Fitting an antibody Fv to a bacterial peroxidase domain

The target comes from a bacterial protein of the plant heme peroxidase family and may represent just one of its domains.

Target sequence: MMLDKAQLLGLTAPEMTVLVGGMRALGISSDNNGVFTETPGKLTNDFFVNLLDMNVEWKPSAKKVYEATDRSTGDKVRTATRVDLVFGSNSQLRALAEVYASDDGKEKFVNDFISAWNKVMNADLL

Starting Fv: VH: QVHLQQSGAELLRPGTSVKMSCKASGYNFIGGLYGWTKQRPGHGLEWIGDIPPLFGTINYNEKFKGKATLTADKSSSTAYMQFSSLTSEDSAIYYCARWGLDIESFEPKSYWGQGTSVTVSS VL: DIILTQDELSNPVTSGESVSISCRSSKSLLNDNGNTYLNWFLQRPGQSPQLLIYLVKHRSSGVSDRFSGSGSGTDFTLEISRVKAEDVGVYYCQQVYNGKRTFGGGTKLEIK

Predicted structure:
């Protein structure tokens, strides 16, 4: 479904992945869902690092909203939408998220985001 | 939700300049492309140019190169258009619009401001 | 330069009828990637333009299914079925190519 929309726009799965992770890093969201960074506005890989954090448990919280609860403290630490969580649950997209979450993936993420972003802005859509 | 608030109506003399503003709220300013469109009475919509506040190319309609200057201020979430050497032909409503890719739907979205009326008269 | 030509409707439309609005391009709008960046906007009286259709035929979210777009190459059509009072306004086609945008001259829809 989301991959079909990306294909309509001429975007590959890696391009879709970095666009979501990068836009979330920039703080682009409704109600702060998916903004997993303490530094919104900076192109860090925090979205991927925190999405894949094994110390949290994701559960439905409200209509189309999910909460992460810290397994050790029980504290609610993050919120997300289904779009955010697909990068942790879909096997193809999770593999991409793991690449960008790595220390070796930080520079790759930034470069791939800039490339995908320029592609979208030059896509002639509107 | 995205809201674009444009600056108020202007009454100006020929030969002067005007700088119009377009303040964005509701989504992150840097996540979109901001374009400007002219509408004279009896004439349809005419694209002037657009600017990506984060990075990318500023594009101008050739007709408006040297006439219009687009800028953006990330700290105030505001896009600007300056028009120089005003004539009566510049009397029009000027719209700003934001387009961007919506993360949740992967759908292109377009949002328009209310327009700024510019009147150039002696 | 790309020029988009829209014909005027000769008469006001009767409420409940269907109407077709044409848009013709001076050059083919088919891009190398197989996409055609032809959009439709509606400007209701006293309002700002709003997006109806993108990529020739895809309705923007919230747009009634009474609106449908079609066409290819140089010839494009917006169909409006069961026309209502809320459909009154000016319809513009728009093309985007290499970061540059062109609007058609507009087609005014009036209901008698």

The site is a largely hydrophobic helical surface, including L9, M16, V20, W117 and M121, bordered by charged R24 and a tail running from D124 to L126. Binder residues are labelled VH or VL, unlabelled residues belong to the target, and numbering is sequential along each chain. All structures and binding effects here are computed, and none has been tested experimentally. The starting Fv is the baseline until a mutant scores above it.

1. VL H58→L is expected to leave affinity about unchanged. The histidine rests against L8, whereas the leucine only grazes it, and VL L55 loses L8 too. Close packing here appears to matter little.

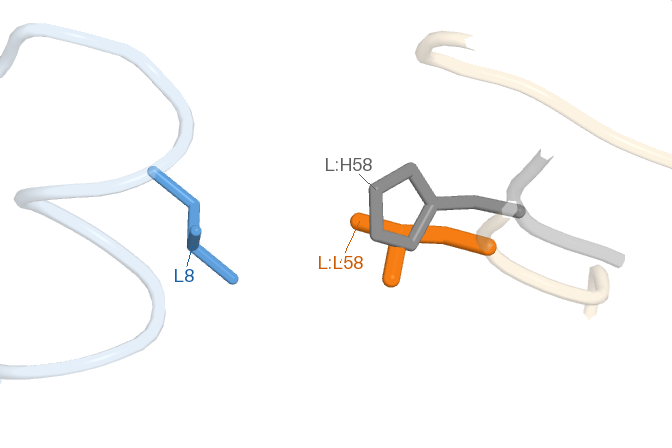
VL H58→L beside L8, with the old side chain gray, the new one orange and target residues blue, as in all close-ups. Dashes in these pictures mark polar contacts in a single prediction; the description keeps to bonds found in a majority of the models.

2. VH F55→Y, VH L101→T and VL Y97→N together score below the baseline. The tyrosine gains a backbone hydrogen bond to W117 but leaves F113 and I114, while the threonine keeps L9 and loses V120. VL position 97 stays marginal to D124. Thinner hydrophobic packing may be the cost, though VH E104 also loses its bond to T81.

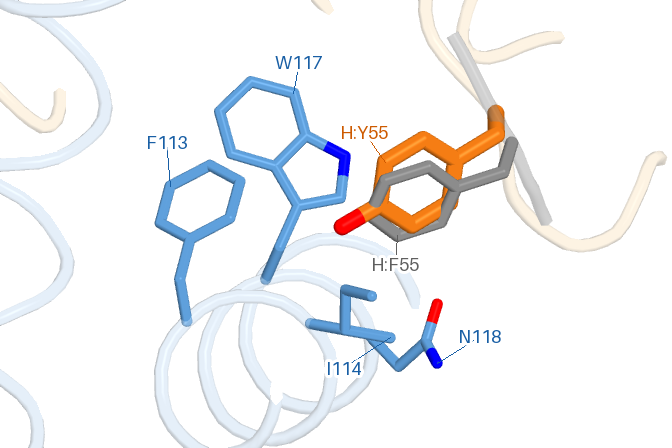
VH F55→Y with F113, I114, W117 and N118.

3. VH S105→R makes no clear difference to the ranking. The serine skims K5, and with arginine a backbone hydrogen bond forms to it. Placing a positive charge near a lysine may offset any gain.

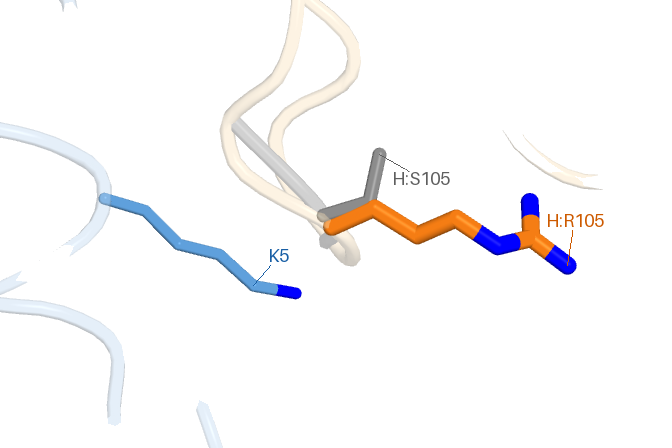
VH S105→R next to K5.

4. Combining VH L101→I, VH F106→S and VL N39→F scores level with the baseline. Isoleucine preserves the packing on L9 and V120. Serine trades the phenylalanine's pocket of M2, A6, L9, L11, M16 and V20 for contact with K5, and VL F39 cannot keep the hydrogen bond to the L125 backbone. New packing on M121 and F113 may compensate, but the contacts do not readily explain such tolerance.

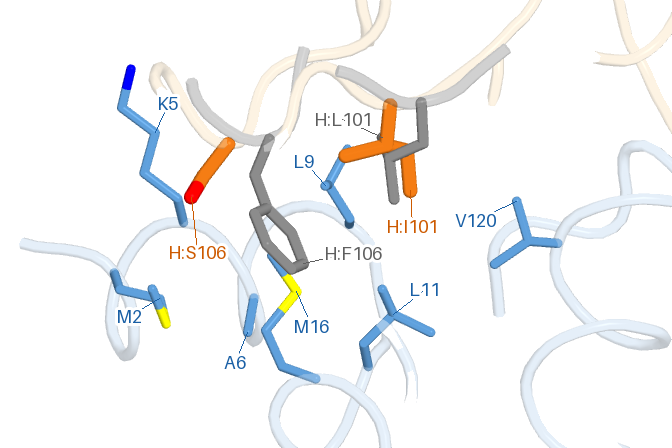
VH F106→S and VH L101→I among M2, K5, A6, L9, L11, M16 and V120.

5. With VH I103→V and VL N98→Y, predicted affinity holds steady. The shorter valine withdraws from V20 and M23 and only brushes R24 and I28. VL position 98 bonds to D124 through its backbone, so the interaction survives the substitution. A new hydrogen bond from VL N31 to D124 may help balance the lost packing.

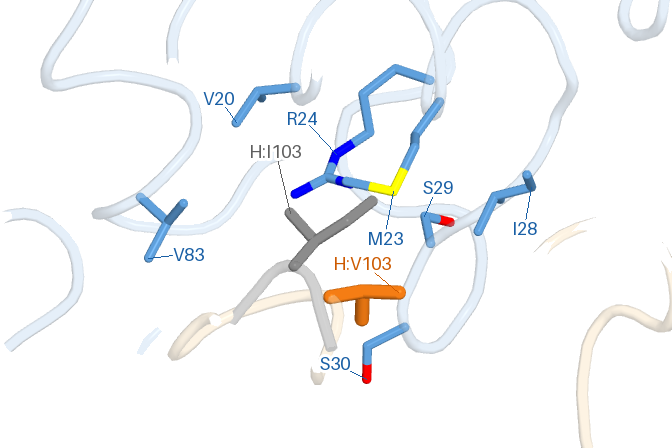
VH I103→V near V20, M23, R24 and I28.

6. VH G31→Y, VH W99→S and VL V96→Y are expected to reduce affinity. VH Y31 fills space against M23, I28, F113 and W117, and VL Y96 adds a hydrogen bond to the L125 backbone. The serine, however, gives up the tryptophan's coverage of V120, M121, L125 and L126. That loss plausibly outweighs the gains, although crowding by either tyrosine could contribute.

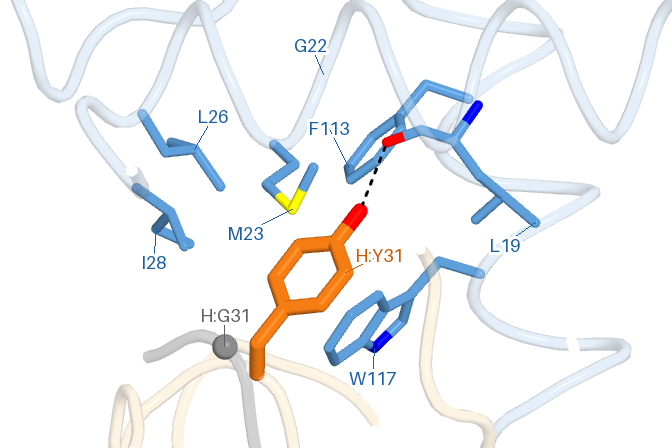
VH G31→Y facing M23, I28, F113 and W117.

7. The mutant carrying VH F55→Y, VL L55→I and VL Y97→F roughly matches the baseline. This time the tyrosine retains F113, I114 and W117 and reaches L43. The isoleucine keeps L8 but loses L125, and VL F97 remains peripheral. Tyrosine can thus suit this hydrophobic patch, suggesting that it was not solely responsible for the decline in mutant 2.

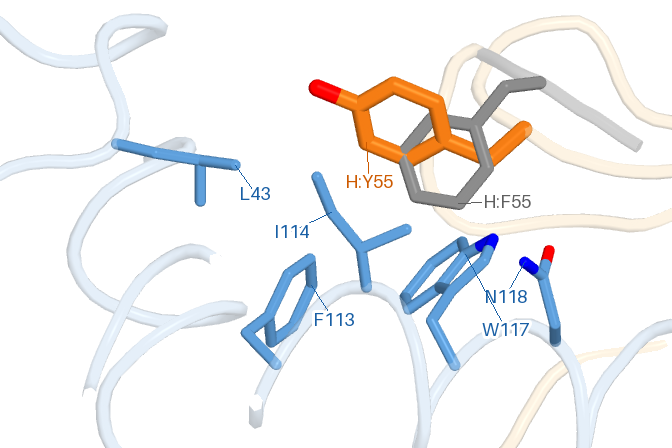
VH F55→Y with L43, F113, I114, W117 and N118.

8. VH N28→D, VH G31→L and VH I103→K score far below the baseline. Aspartate lacks the amide donor and loses the hydrogen bond to the L26 backbone, while the leucine settles against M23, I28 and W117. The lysine abandons V20, M23 and R24 for the S29 backbone, and VH E104 shifts from T81 and V83 to S30. A positive charge probably fits poorly in a hydrophobic spot beside R24, though the substitutions cannot be separated.

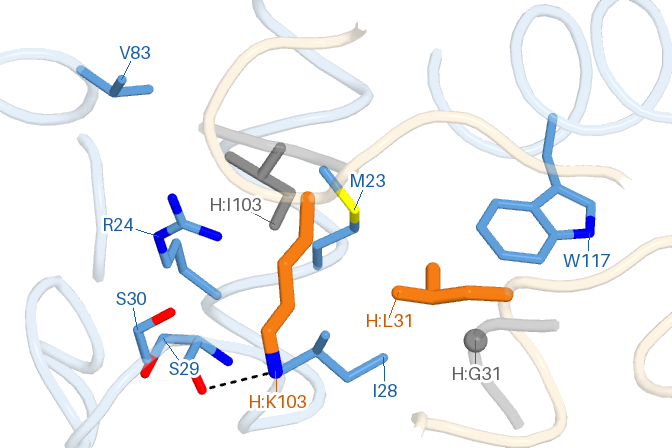
VH I103→K and VH G31→L around M23, R24, I28, S29 and W117.

9. Pairing VH E104→P with VL G99→L has little predicted effect. Proline keeps V83 but forfeits the salt bridge to R24 and the hydrogen bond to T81. It also removes a negative charge near D84, which may soften the loss. The leucine adds packing on N122 and preserves the backbone bond to D124.

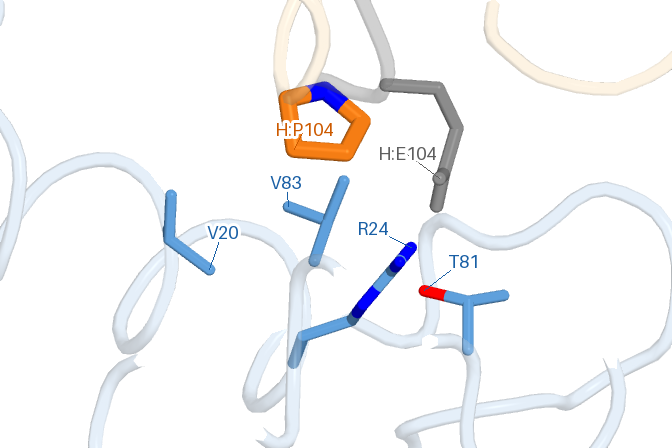
VH E104→P with V20, R24, T81 and V83.

10. VH G32→K scores about the same as the baseline. The glycine has no consistent contact, and the lysine only approaches W117 and M121. Elsewhere, new packing on M121 and a bond to N122 come at the apparent expense of the VH E104 bond to T81.

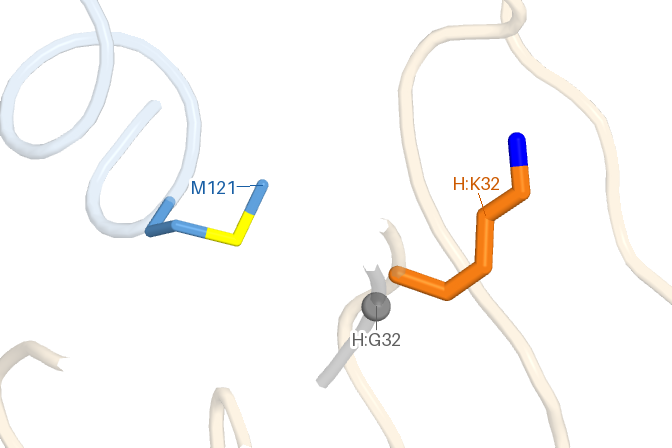
VH G32→K near M121.

11. VH G56→H, VH E104→W and VH P108→V are expected to reduce affinity sharply. The histidine loses the glycine's faint contact with N118, and the valine exchanges L125 for L9. Tryptophan lies against R24, S29 and S30, with no salt bridge or bond to T81. Since the proline mutant tolerates losing both, the ring's bulk or backbone strain from replacing the glycine is a likelier cause.

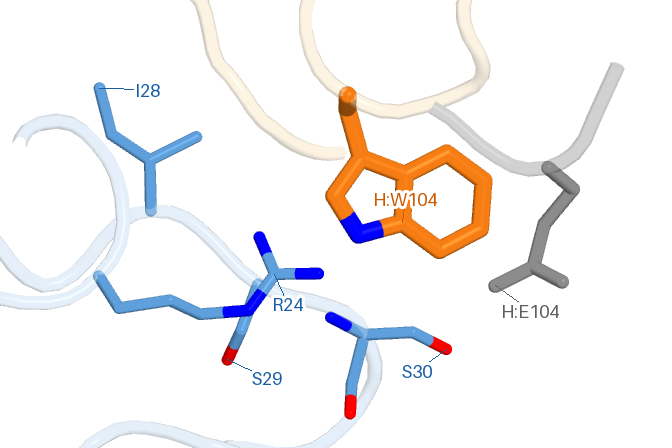
VH E104→W near R24, I28, S29 and S30, with the old binder laid onto the new pose.

12. VH N28→T with VH F106→W is expected to enhance affinity, and this mutant becomes the baseline. Threonine keeps I28 but drops the bond to L26. Tryptophan occupies the phenylalanine's pocket, adding K5 and L19 while losing A6. At the tail, VL R101 gains a bond to L125 as VL N98 and VL G99 lose theirs to D124. Fuller pocket filling is an attractive explanation, but neither substitution is tried alone, and the serine mutant shows no net penalty for vacating this pocket.

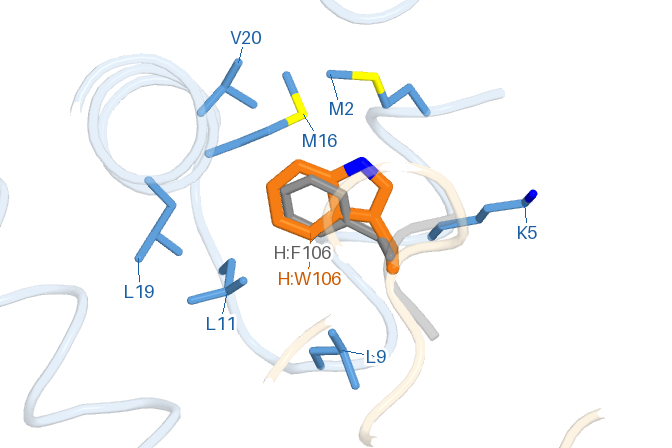
VH F106→W among M2, K5, L9, L11, M16, L19 and V20.

13. VL Y37→L scores alongside the new baseline. Leucine packs against D124 and L125 just as tyrosine does, so neither the ring nor its hydroxyl seems essential.

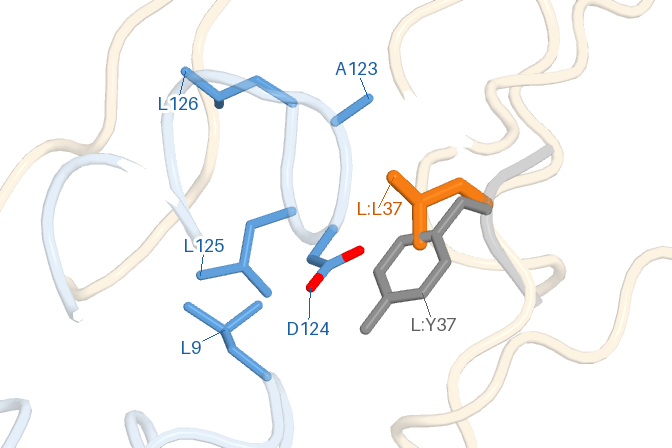
VL Y37→L beside D124 and L125.

14. Predicted affinity hardly moves with VH T28→F and VH S110→E. The phenylalanine extends the I28 contact to G27, but VH Y27 loses I28, and the glutamate gives up a glancing contact with L126. Extra bulk at this edge seems mainly to redistribute packing.

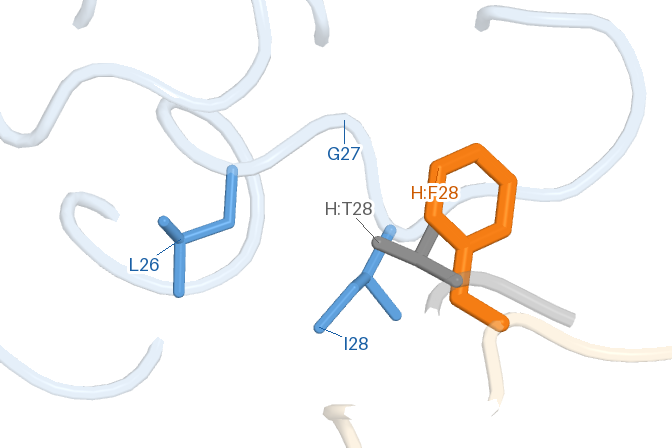
VH T28→F along L26, G27 and I28.

15. VH F55→E, VL N35→T and VL Q94→I leave the ranking essentially unchanged. Glutamate keeps I114 and replaces packing on F113 and W117 with a backbone hydrogen bond to W117. The threonine loses the bond to the L8 backbone, and the isoleucine loses a slight contact with L126. VH L54 picks up F113, perhaps covering for the missing ring.

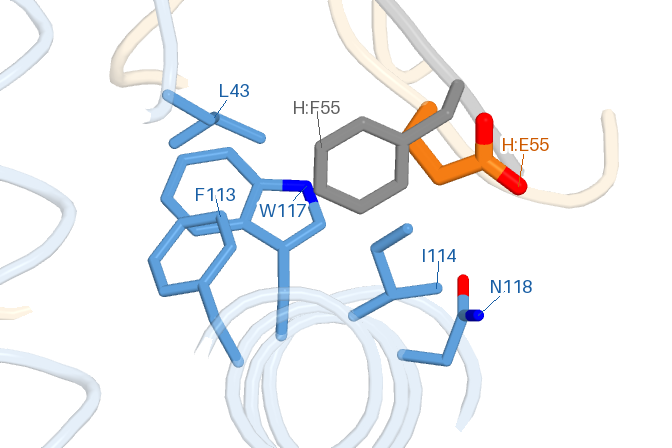
VH F55→E with F113, I114, W117 and N118.

16. VH P52→E scores above the baseline and is carried forward. The baseline proline makes no stable contact, whereas glutamate hydrogen-bonds to W117 and packs against W117 and M121. Its carboxylate probably accepts the indole NH while its methylenes cover the hydrophobic surface. Nearby packing on M121, F113 and N122 also appears, though some on L9 and L126 is lost. Here the gain belongs to a single substitution.

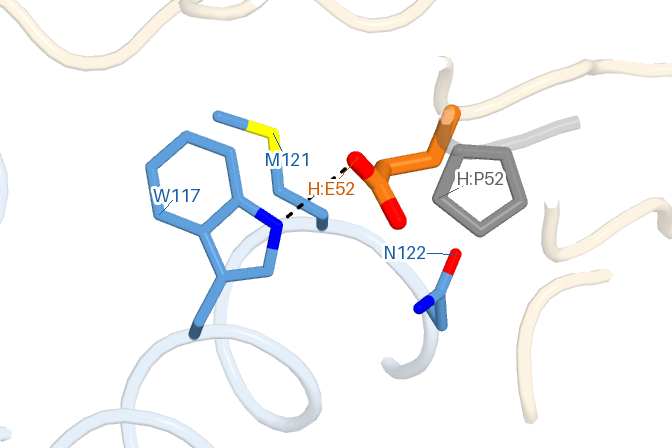
VH P52→E with W117, M121 and N122.

17. VH G100→S, VH P108→I and VL N31→R together are expected to enhance affinity, and all are kept. The serine, like the glycine, only skirts L126. Isoleucine packs against L125 and L126, which the proline by now merely grazes, and arginine turns a hydrogen bond with D124 into a salt bridge. A firmer hold on the tail likely explains the gain, despite VH W106 losing A6 and L19, but individual contributions are unresolved.

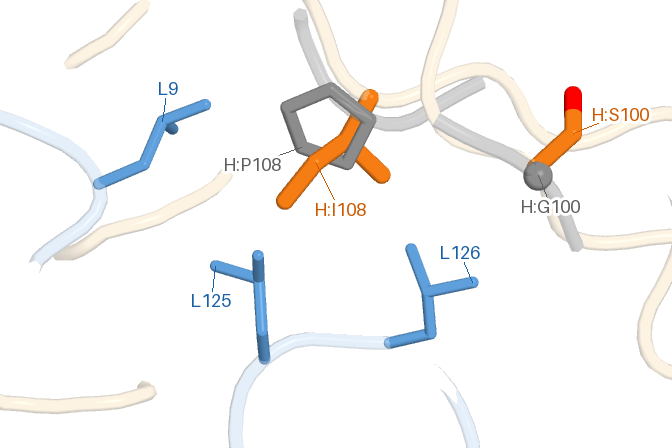
VH P108→I and VH G100→S near L9, L125 and L126.

This last mutant is the best overall and scores far above the start, with a confidently modelled interface. It carries VH N28→T, VH P52→E, VH G100→S, VH F106→W, VH P108→I and VL N31→R.

Final Fv: VH: QVHLQQSGAELLRPGTSVKMSCKASGYTFIGGLYGWTKQRPGHGLEWIGDIEPLFGTINYNEKFKGKATLTADKSSSTAYMQFSSLTSEDSAIYYCARWSLDIESWEIKSYWGQGTSVTVSS VL: DIILTQDELSNPVTSGESVSISCRSSKSLLRDNGNTYLNWFLQRPGQSPQLLIYLVKHRSSGVSDRFSGSGSGTDFTLEISRVKAEDVGVYYCQQVYNGKRTFGGGTKLEIK

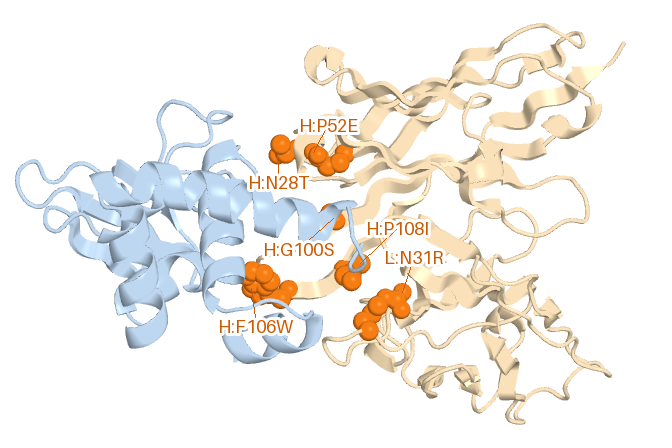
The final complex, with the target pale blue, the binder pale orange and side chains that differ from the start as orange spheres.

For this target, the predictions favor broad hydrophobic coverage with a few well-placed polar partners. The best-supported choice is glutamate at VH 52, reaching W117 and M121. The best design also places a large aromatic at VH 106 against L9, L11, M16 and V20, and aliphatic side chains at VH 101 and VH 103 against V120, V20 and M23. It holds the tail with VH W99 and VH I108 on the leucines, VL R31 opposite D124, and hydrogen bonds from VL to the target backbone. Support for these choices comes from combined substitutions and modelled contacts.

VH 28, VH 55, VL 37 and VL 58 accept varied side chains. The predictions argue against lysine at VH 103, tryptophan at VH 104, a small residue at VH 99 and bulk at VH 31, although each appears only in combination with other changes.